An aspartate on a helix, with a glutamate about a turn to either side, marks the binding site on PqqD, the pyrroloquinoline quinone biosynthesis peptide chaperone from Paracoccus.

Target sequence: MTDAQTLKLDPHAVPWLPRGVRLAEDKVRGMRVLLGPERAMQLDEVGDAILTSLDGRRSVAQIAGDLGARFGAPPAEVLPDVSEFLSGLIERRLVFTTPDKPWT

Starting 73-residue minibinder: MSEAEILIAIFEELRKIYEKAPKTPRLKAVFERAEQYYKLVKKAVKDPKMEKALPYYLIMFERFLFKLRALLQ

The predicted pose of the binder on its target:
Amino acid sequence: MTDAQTLKLDPHAVPWLPRGVRLAEDKVRGMRVLLGPERAMQLDEVGDAILTSLDGRRSVAQIAGDLGARFGAPPAEVLPDVSEFLSGLIERRLVFTTPDKPWT
Amino acid sequence: MSEAEILIAIFEELRKIYEKAPKTPRLKAVFERAEQYYKLVKKAVKDPKMEKALPYYLIMFERFLFKLRALLQ
């Protein structure tokens, strides 16, 4: 069993931000951040767009499709990027999914 | 110099270092992602049909270049 394989993200899963985790603007630094219980994480424009898309209704695949349309990039190129970004946050417990993340 | 030209130059220097470095699975994986976006950026700067995607490709390219540089230090 490898940890990398247990972090695969179901494209039909619906990601969401748990209580205590929220997007905010750091006006002093002029940047968007993800505020967690322990620290703030800086976001690039793609990370901000992904997290802004977390509405508790759209699946990972739907978010990738919407972002692909927004950025003019094919959803097939965007989906792996969305999945990698969210999987890292799920591992840190900054993002949860419905259904719950698969552990195998 | 444009952002694309700057990032392309950085990748090409890091590639020289990568070629001589001991290869771990993580280093190889990050290099492949950086190279993927290197190719997409080079293509997109020349292709008007890809102009809309170029900002996205640049953000992703920079993200993977940062990771690659960190692993090679």

That aspartate, target D81, initially meets binder R33 and Y37 from helix 2, and Y56 and M60 from helix 3. All structures are computed, and each mutation's effect is inferred from the modelled interface rather than measured. Each binder variant is built on and compared with the best design so far, called the reference.

## Variant 1

What does Y37H do in helix 2?

Prediction: It is favored by the calculation and becomes the reference. Tyrosine hydrogen-bonds to target D81, whereas histidine only grazes it. Binder R33 and Y57 gain packing on target E84 and A73, respectively, so the smaller ring may let its neighbors settle.

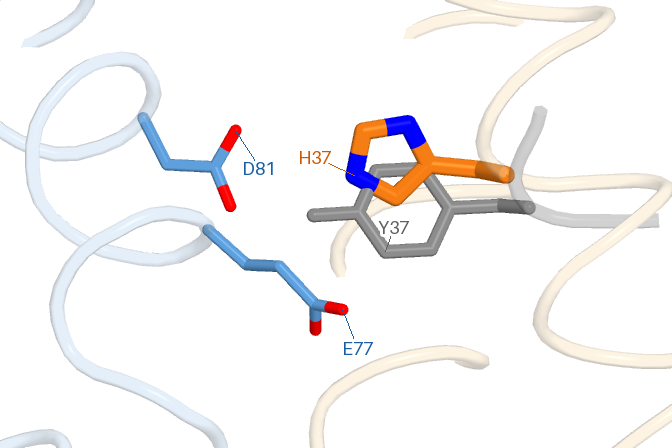
Y37H near target E77 and D81, with the old side chain gray, the new one orange and target residues blue. In every panel, a dashed line is a polar contact in that particular model; the text follows the consensus of the predictions, so the two can differ.

## Variant 2

Does the charge reversal E32K matter?

Prediction: The calculation is indifferent, and the reference stands. Neither side chain at this helix 2 position keeps contact with the target.

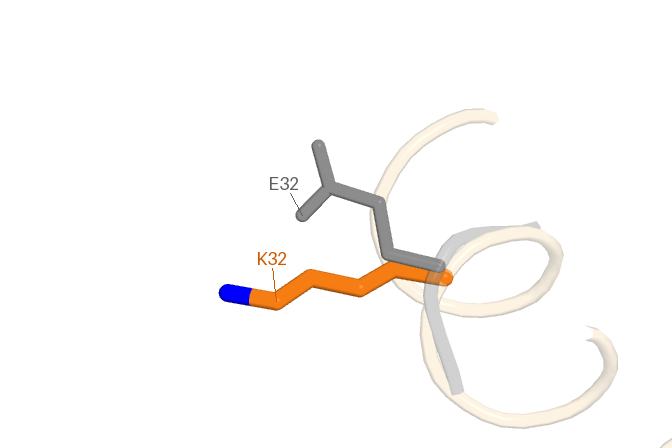
E32K, with no target residue close enough to draw.

## Variant 3

What follows from I17V in helix 1?

Prediction: Little changes, so I17 stays. Neither residue engages the target, although binder K52 loses a hydrogen bond to the target's A69 backbone.

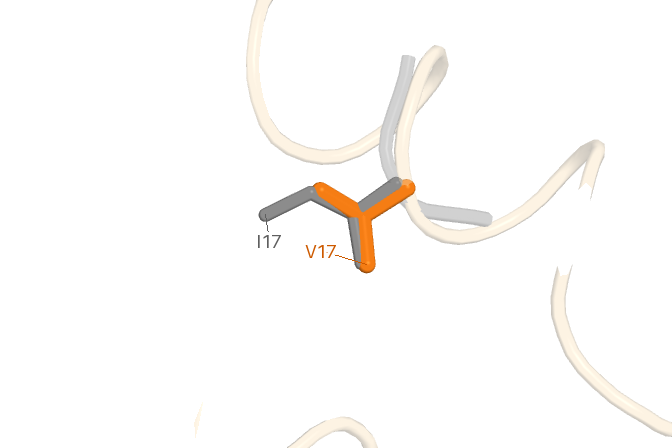
I17V, with no target residue nearby.

## Variant 4

How does L40K/R63A fare?

Prediction: The calculation strongly disfavors it, and it is dropped. Lysine, like leucine, rests against target E77, but alanine gives up arginine's salt bridge to target D44 and its packing on F85. That loss on helix 3 is the likelier cause, though neither mutation is isolated.

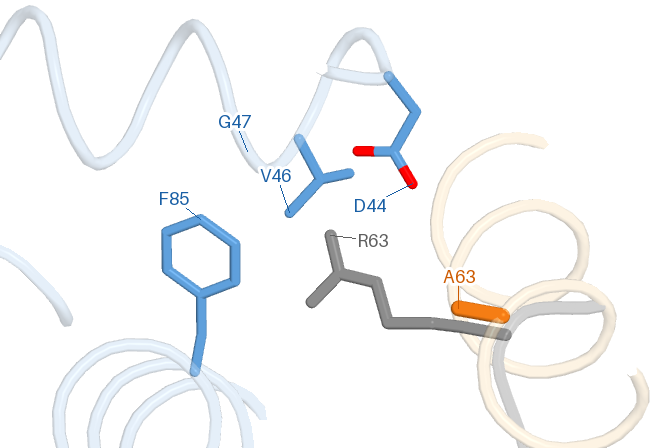
R63A beside target D44, V46, G47 and F85.

## Variant 5

What happens with A53F in helix 3?

Prediction: It is heavily disfavored, and A53 remains. Alanine sits against target A73; with phenylalanine, the binder cannot be placed reliably. The ring probably needs more room than this loop allows.

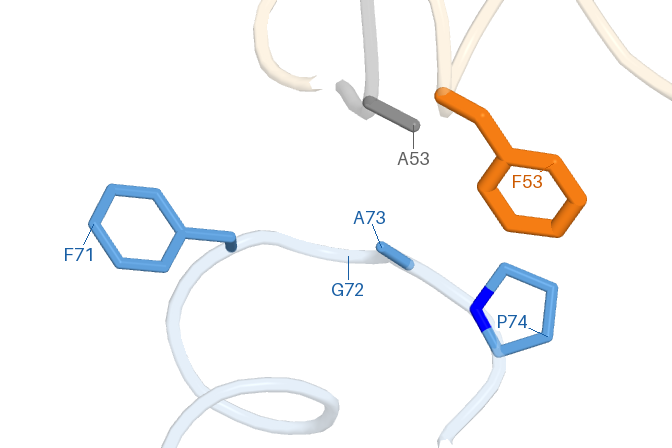
A53F at target F71, G72, A73 and P74.

## Variant 6

How does Y56R/R63K compare?

Prediction: Strongly disfavored, it leaves the reference in place. Binder Y56 nestles among target V46, F71, A73 and V78 while hydrogen-bonding to D81, and binder R63 pairs with target D44. The new pose is uncertain, but arginine may suit the nonpolar pocket poorly, and lysine may not reproduce R63's geometry.

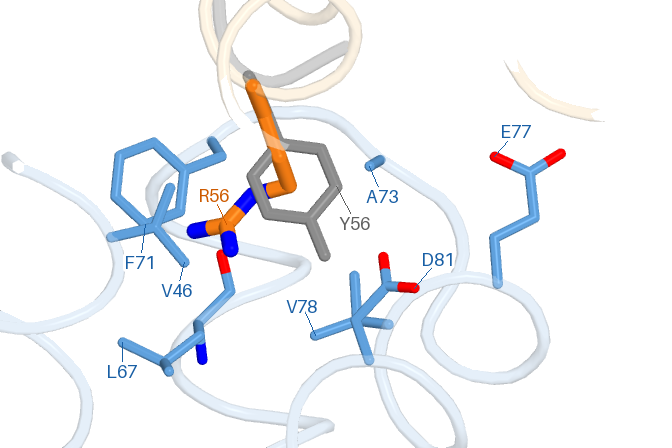
Y56R laid onto the earlier pose, among target V46, F71, A73, V78 and D81.

## Variant 7

What comes of P25H/H37Y/I59Y?

Prediction: The calculation disfavors the trio by a wide margin, and none is kept. In the reference, binder P25 has no lasting contact, H37 grazes target D81, and I59 lies against target D44 and V46. Tyrosine might crowd position 59, but without a dependable pose the cause stays open.

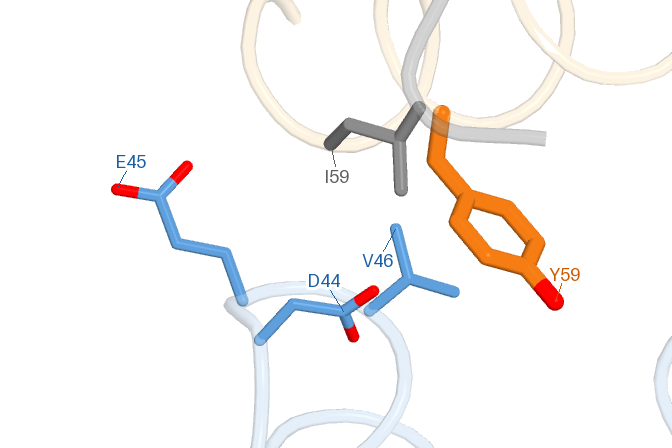
I59Y near target D44, E45 and V46.

## Variant 8

What is the effect of R26E/L40F in helix 2?

Prediction: The pair is favored and becomes the reference. Position 26 stays off the interface, while position 40 shifts from target E77 to P74, plausibly because aromatic rings pack well on proline. Binder H37 now also touches target E77 and hydrogen-bonds to D81, though some contacts from helix 3 disappear.

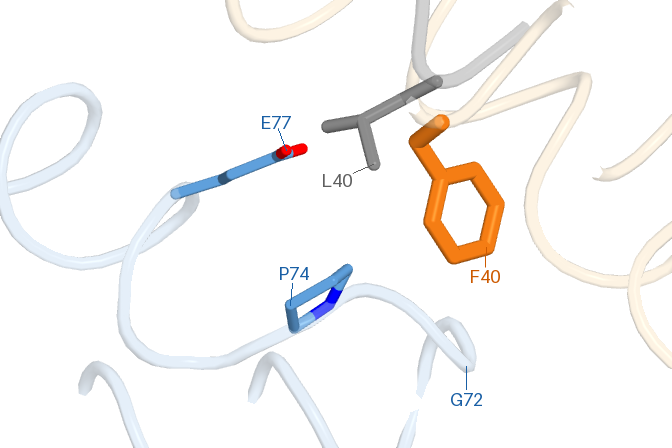
L40F near target G72, P74 and E77, with the old binder laid onto the new pose.

## Variant 9

Where does H37Y/Y57T/F64Y land?

Prediction: It is sharply disfavored and set aside. Both new tyrosines hydrogen-bond to target D81, but threonine loses Y57's packing on target A73 and hydrogen bond to E77. Binder F40 and A53 also leave the target's G72–P74 loop, suggesting that bonds to D81 cannot replace that grip.

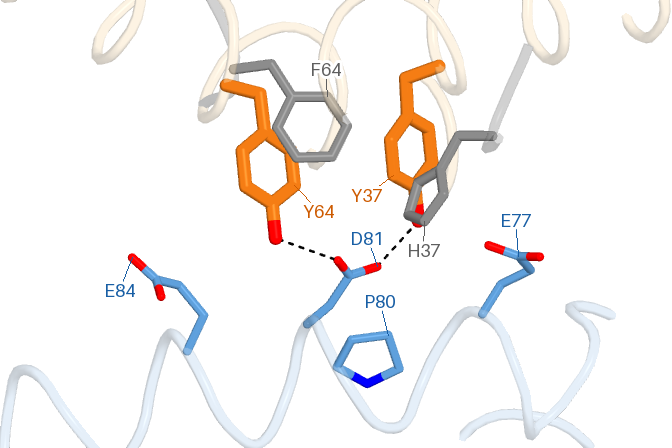
H37Y and F64Y near target E77, P80, D81 and E84.

## Variant 10

What if H37Y/F40L restores two starting residues?

Prediction: The calculation strongly disfavors this, so the reference holds. Tyrosine keeps a hydrogen bond to target D81 without histidine's packing, and leucine moves from target P74 to E77. Binder A53 and Y57 each lose a loop contact, which may contribute.

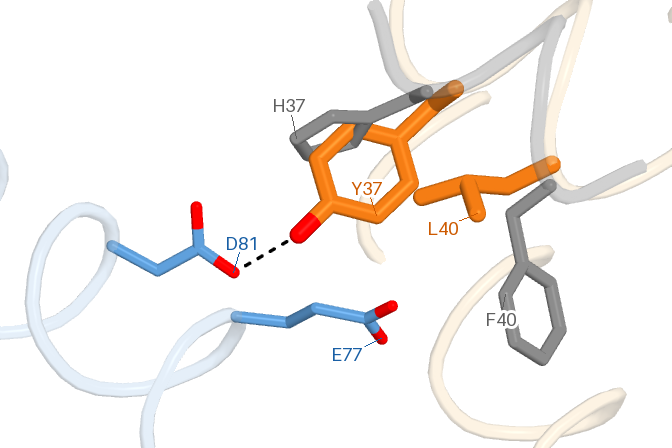
H37Y/F40L near target E77 and D81, with the old binder laid onto the new pose.

## Variant 11

How does R33H/H37K perform?

Prediction: It is neither favored nor disfavored, and is not adopted. Position 33 trades its salt bridge with target D81 for a hydrogen bond, while binder K37 forms salt bridges with target E77 and D81. Moving the positive charge one turn along helix 2 seems to serve this acidic patch equally well.

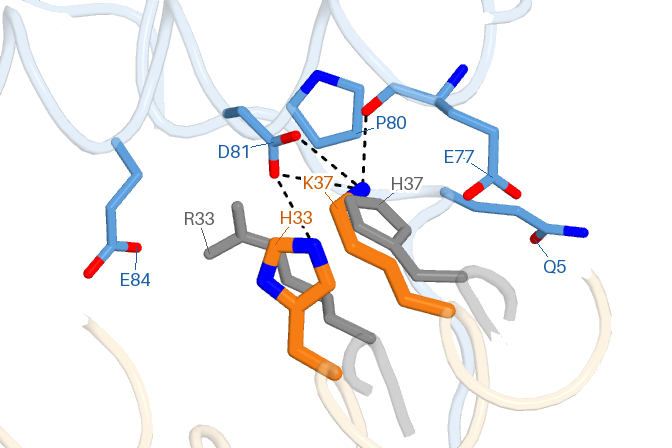
R33H/H37K with target Q5, E77, P80, D81 and E84.

## Variant 12

What results from R33K/Y56R/R63L?

Prediction: This set is heavily disfavored and discarded. It replaces the arginines paired with target D81 and D44 as well as the pocket tyrosine, and no trustworthy pose emerges. As in variant 6, positions 56 and 63 change together, so their effects cannot be separated.

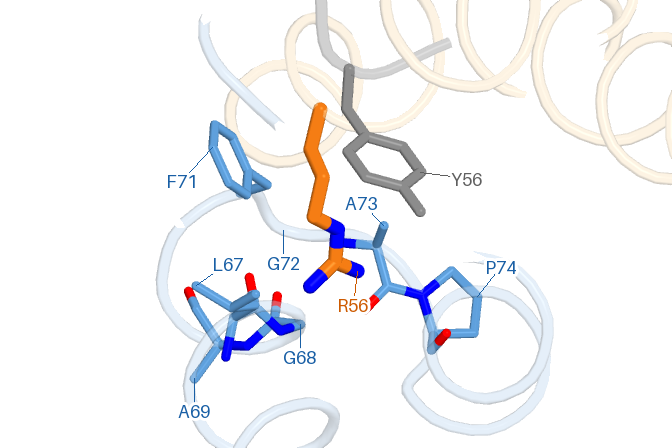
Y56R laid onto the earlier pose, near target L67, F71, A73 and P74.

## Variant 13

What about I6R/V45I/F66R, one mutation per helix?

Prediction: The calculation favors it, and all three enter the reference. None of the old residues holds a target contact, and of the new ones only R66 brushes target D44. Binder K67 loses both a like-charge approach to target K8 and a salt bridge with target E84. These contacts do not clearly explain the gain.

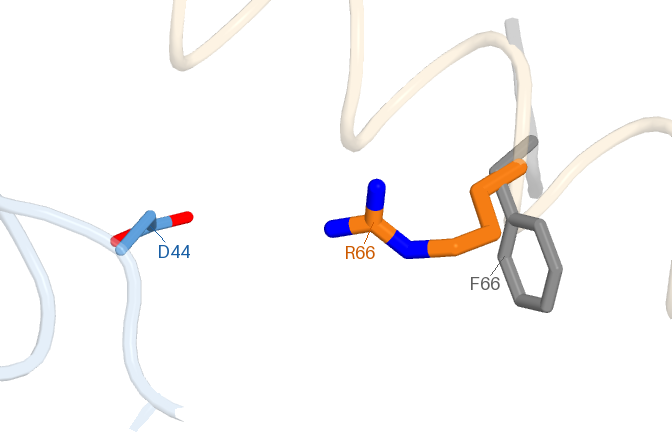
F66R near target D44.

## Variant 14

How is F40I/R63H judged?

Prediction: It is disfavored by a large margin and left behind. Isoleucine loses target P74 and scarcely reaches E77. Histidine hydrogen-bonds to target D44 but lacks arginine's salt bridge and its packing on target V46 and F85. Either loss could matter.

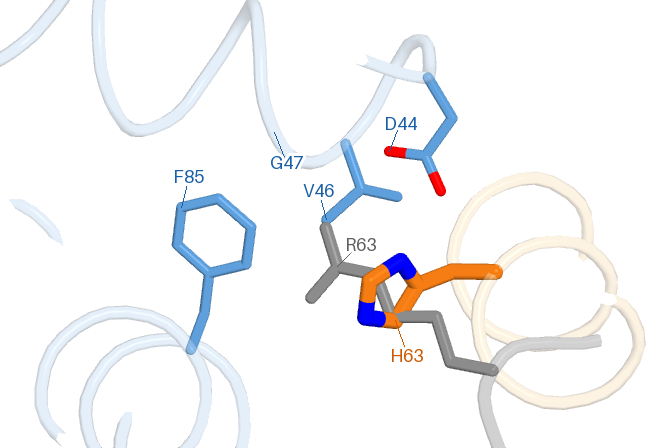
R63H beside target D44, V46, G47 and F85.

## Variant 15

What does F40R do alone?

Prediction: Arginine is disfavored, so F40 stays. The new side chain touches target P74 and E77, while binder Y57 shifts its packing from target A73 to E77. A flexible chain seems a poorer partner for proline than a ring, even with an acid nearby.

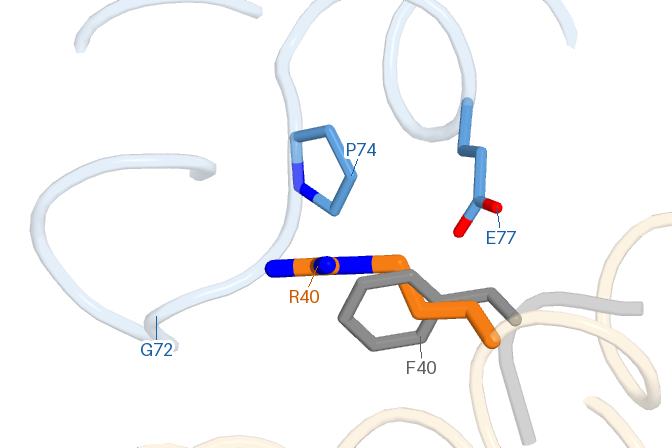
F40R near target G72, P74 and E77.

## Variant 16

And F40L by itself?

Prediction: The calculation disfavors it, and the reference is unchanged. Leucine reaches target P74 and E77, but binder Y57 again loses target A73. Hydrophobicity alone appears insufficient, which supports a role for L40F in variant 8.

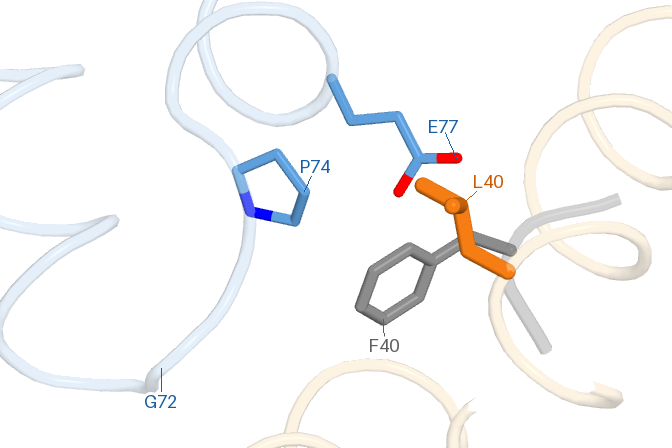
F40L near target G72, P74 and E77.

## Variant 17

What does E3I/T24S/P55Y change?

Prediction: The result is about level, and the reference is retained. Positions 3 and 24 remain off the interface. Unlike proline, Y55 on helix 3 leans on target E45 and hydrogen-bonds to it, but binder R63 loses its packing on target V46 and F85, perhaps offsetting that.

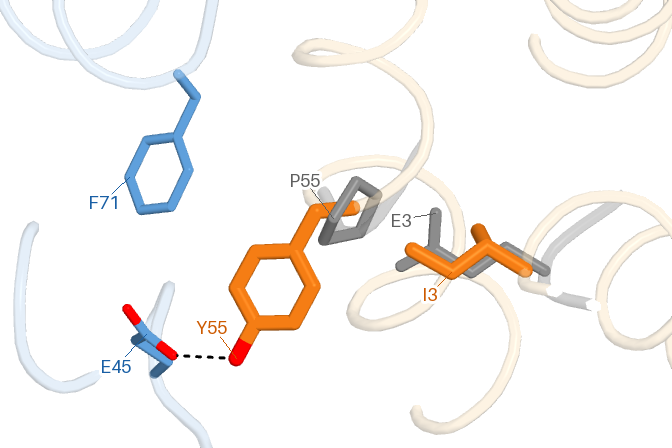
P55Y and E3I, shown with target E45 and F71.

## What the target wants

The best design is variant 13, carrying I6R/R26E/Y37H/L40F/V45I/F66R. The calculation strongly favors it over the start and predicts its interface with confidence.

Final sequence: MSEAERLIAIFEELRKIYEKAPKTPELKAVFERAEQHYKFVKKAIKDPKMEKALPYYLIMFERFLRKLRALLQ

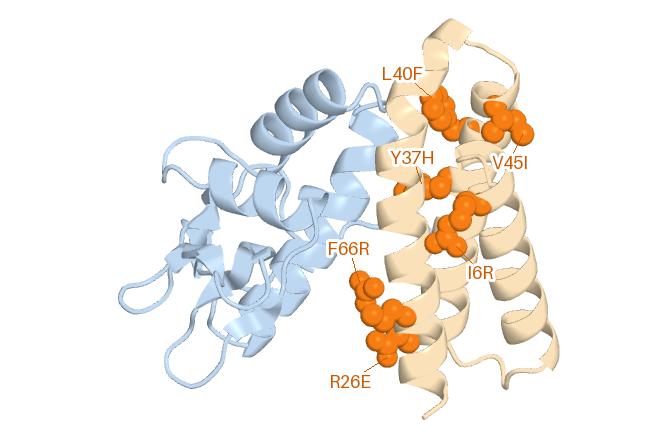
The final complex, with the target pale blue, the binder pale orange and side chains that differ from the start as orange spheres.

The predictions favor a nonpolar center flanked by partners for the target's acids. On binder helix 3, Y56 fills the pocket of target V46, F71, A73 and V78 and hydrogen-bonds to D81, supported by the binder's hydrophobic I59 and M60. Binder R63 supplies a long cation for target D44. The target's G72–P74 loop is best met by a small residue at binder position 53, phenylalanine at 40 and tyrosine at 57. Around target D81, the binder can offer either R33 with H37 or H33 with K37.

The predictions disfavor phenylalanine at binder position 53, leucine or arginine at 40, and tyrosine at 37. Every variant replacing Y56, Y57, I59 or R63 is also strongly disfavored, although each carries other mutations too.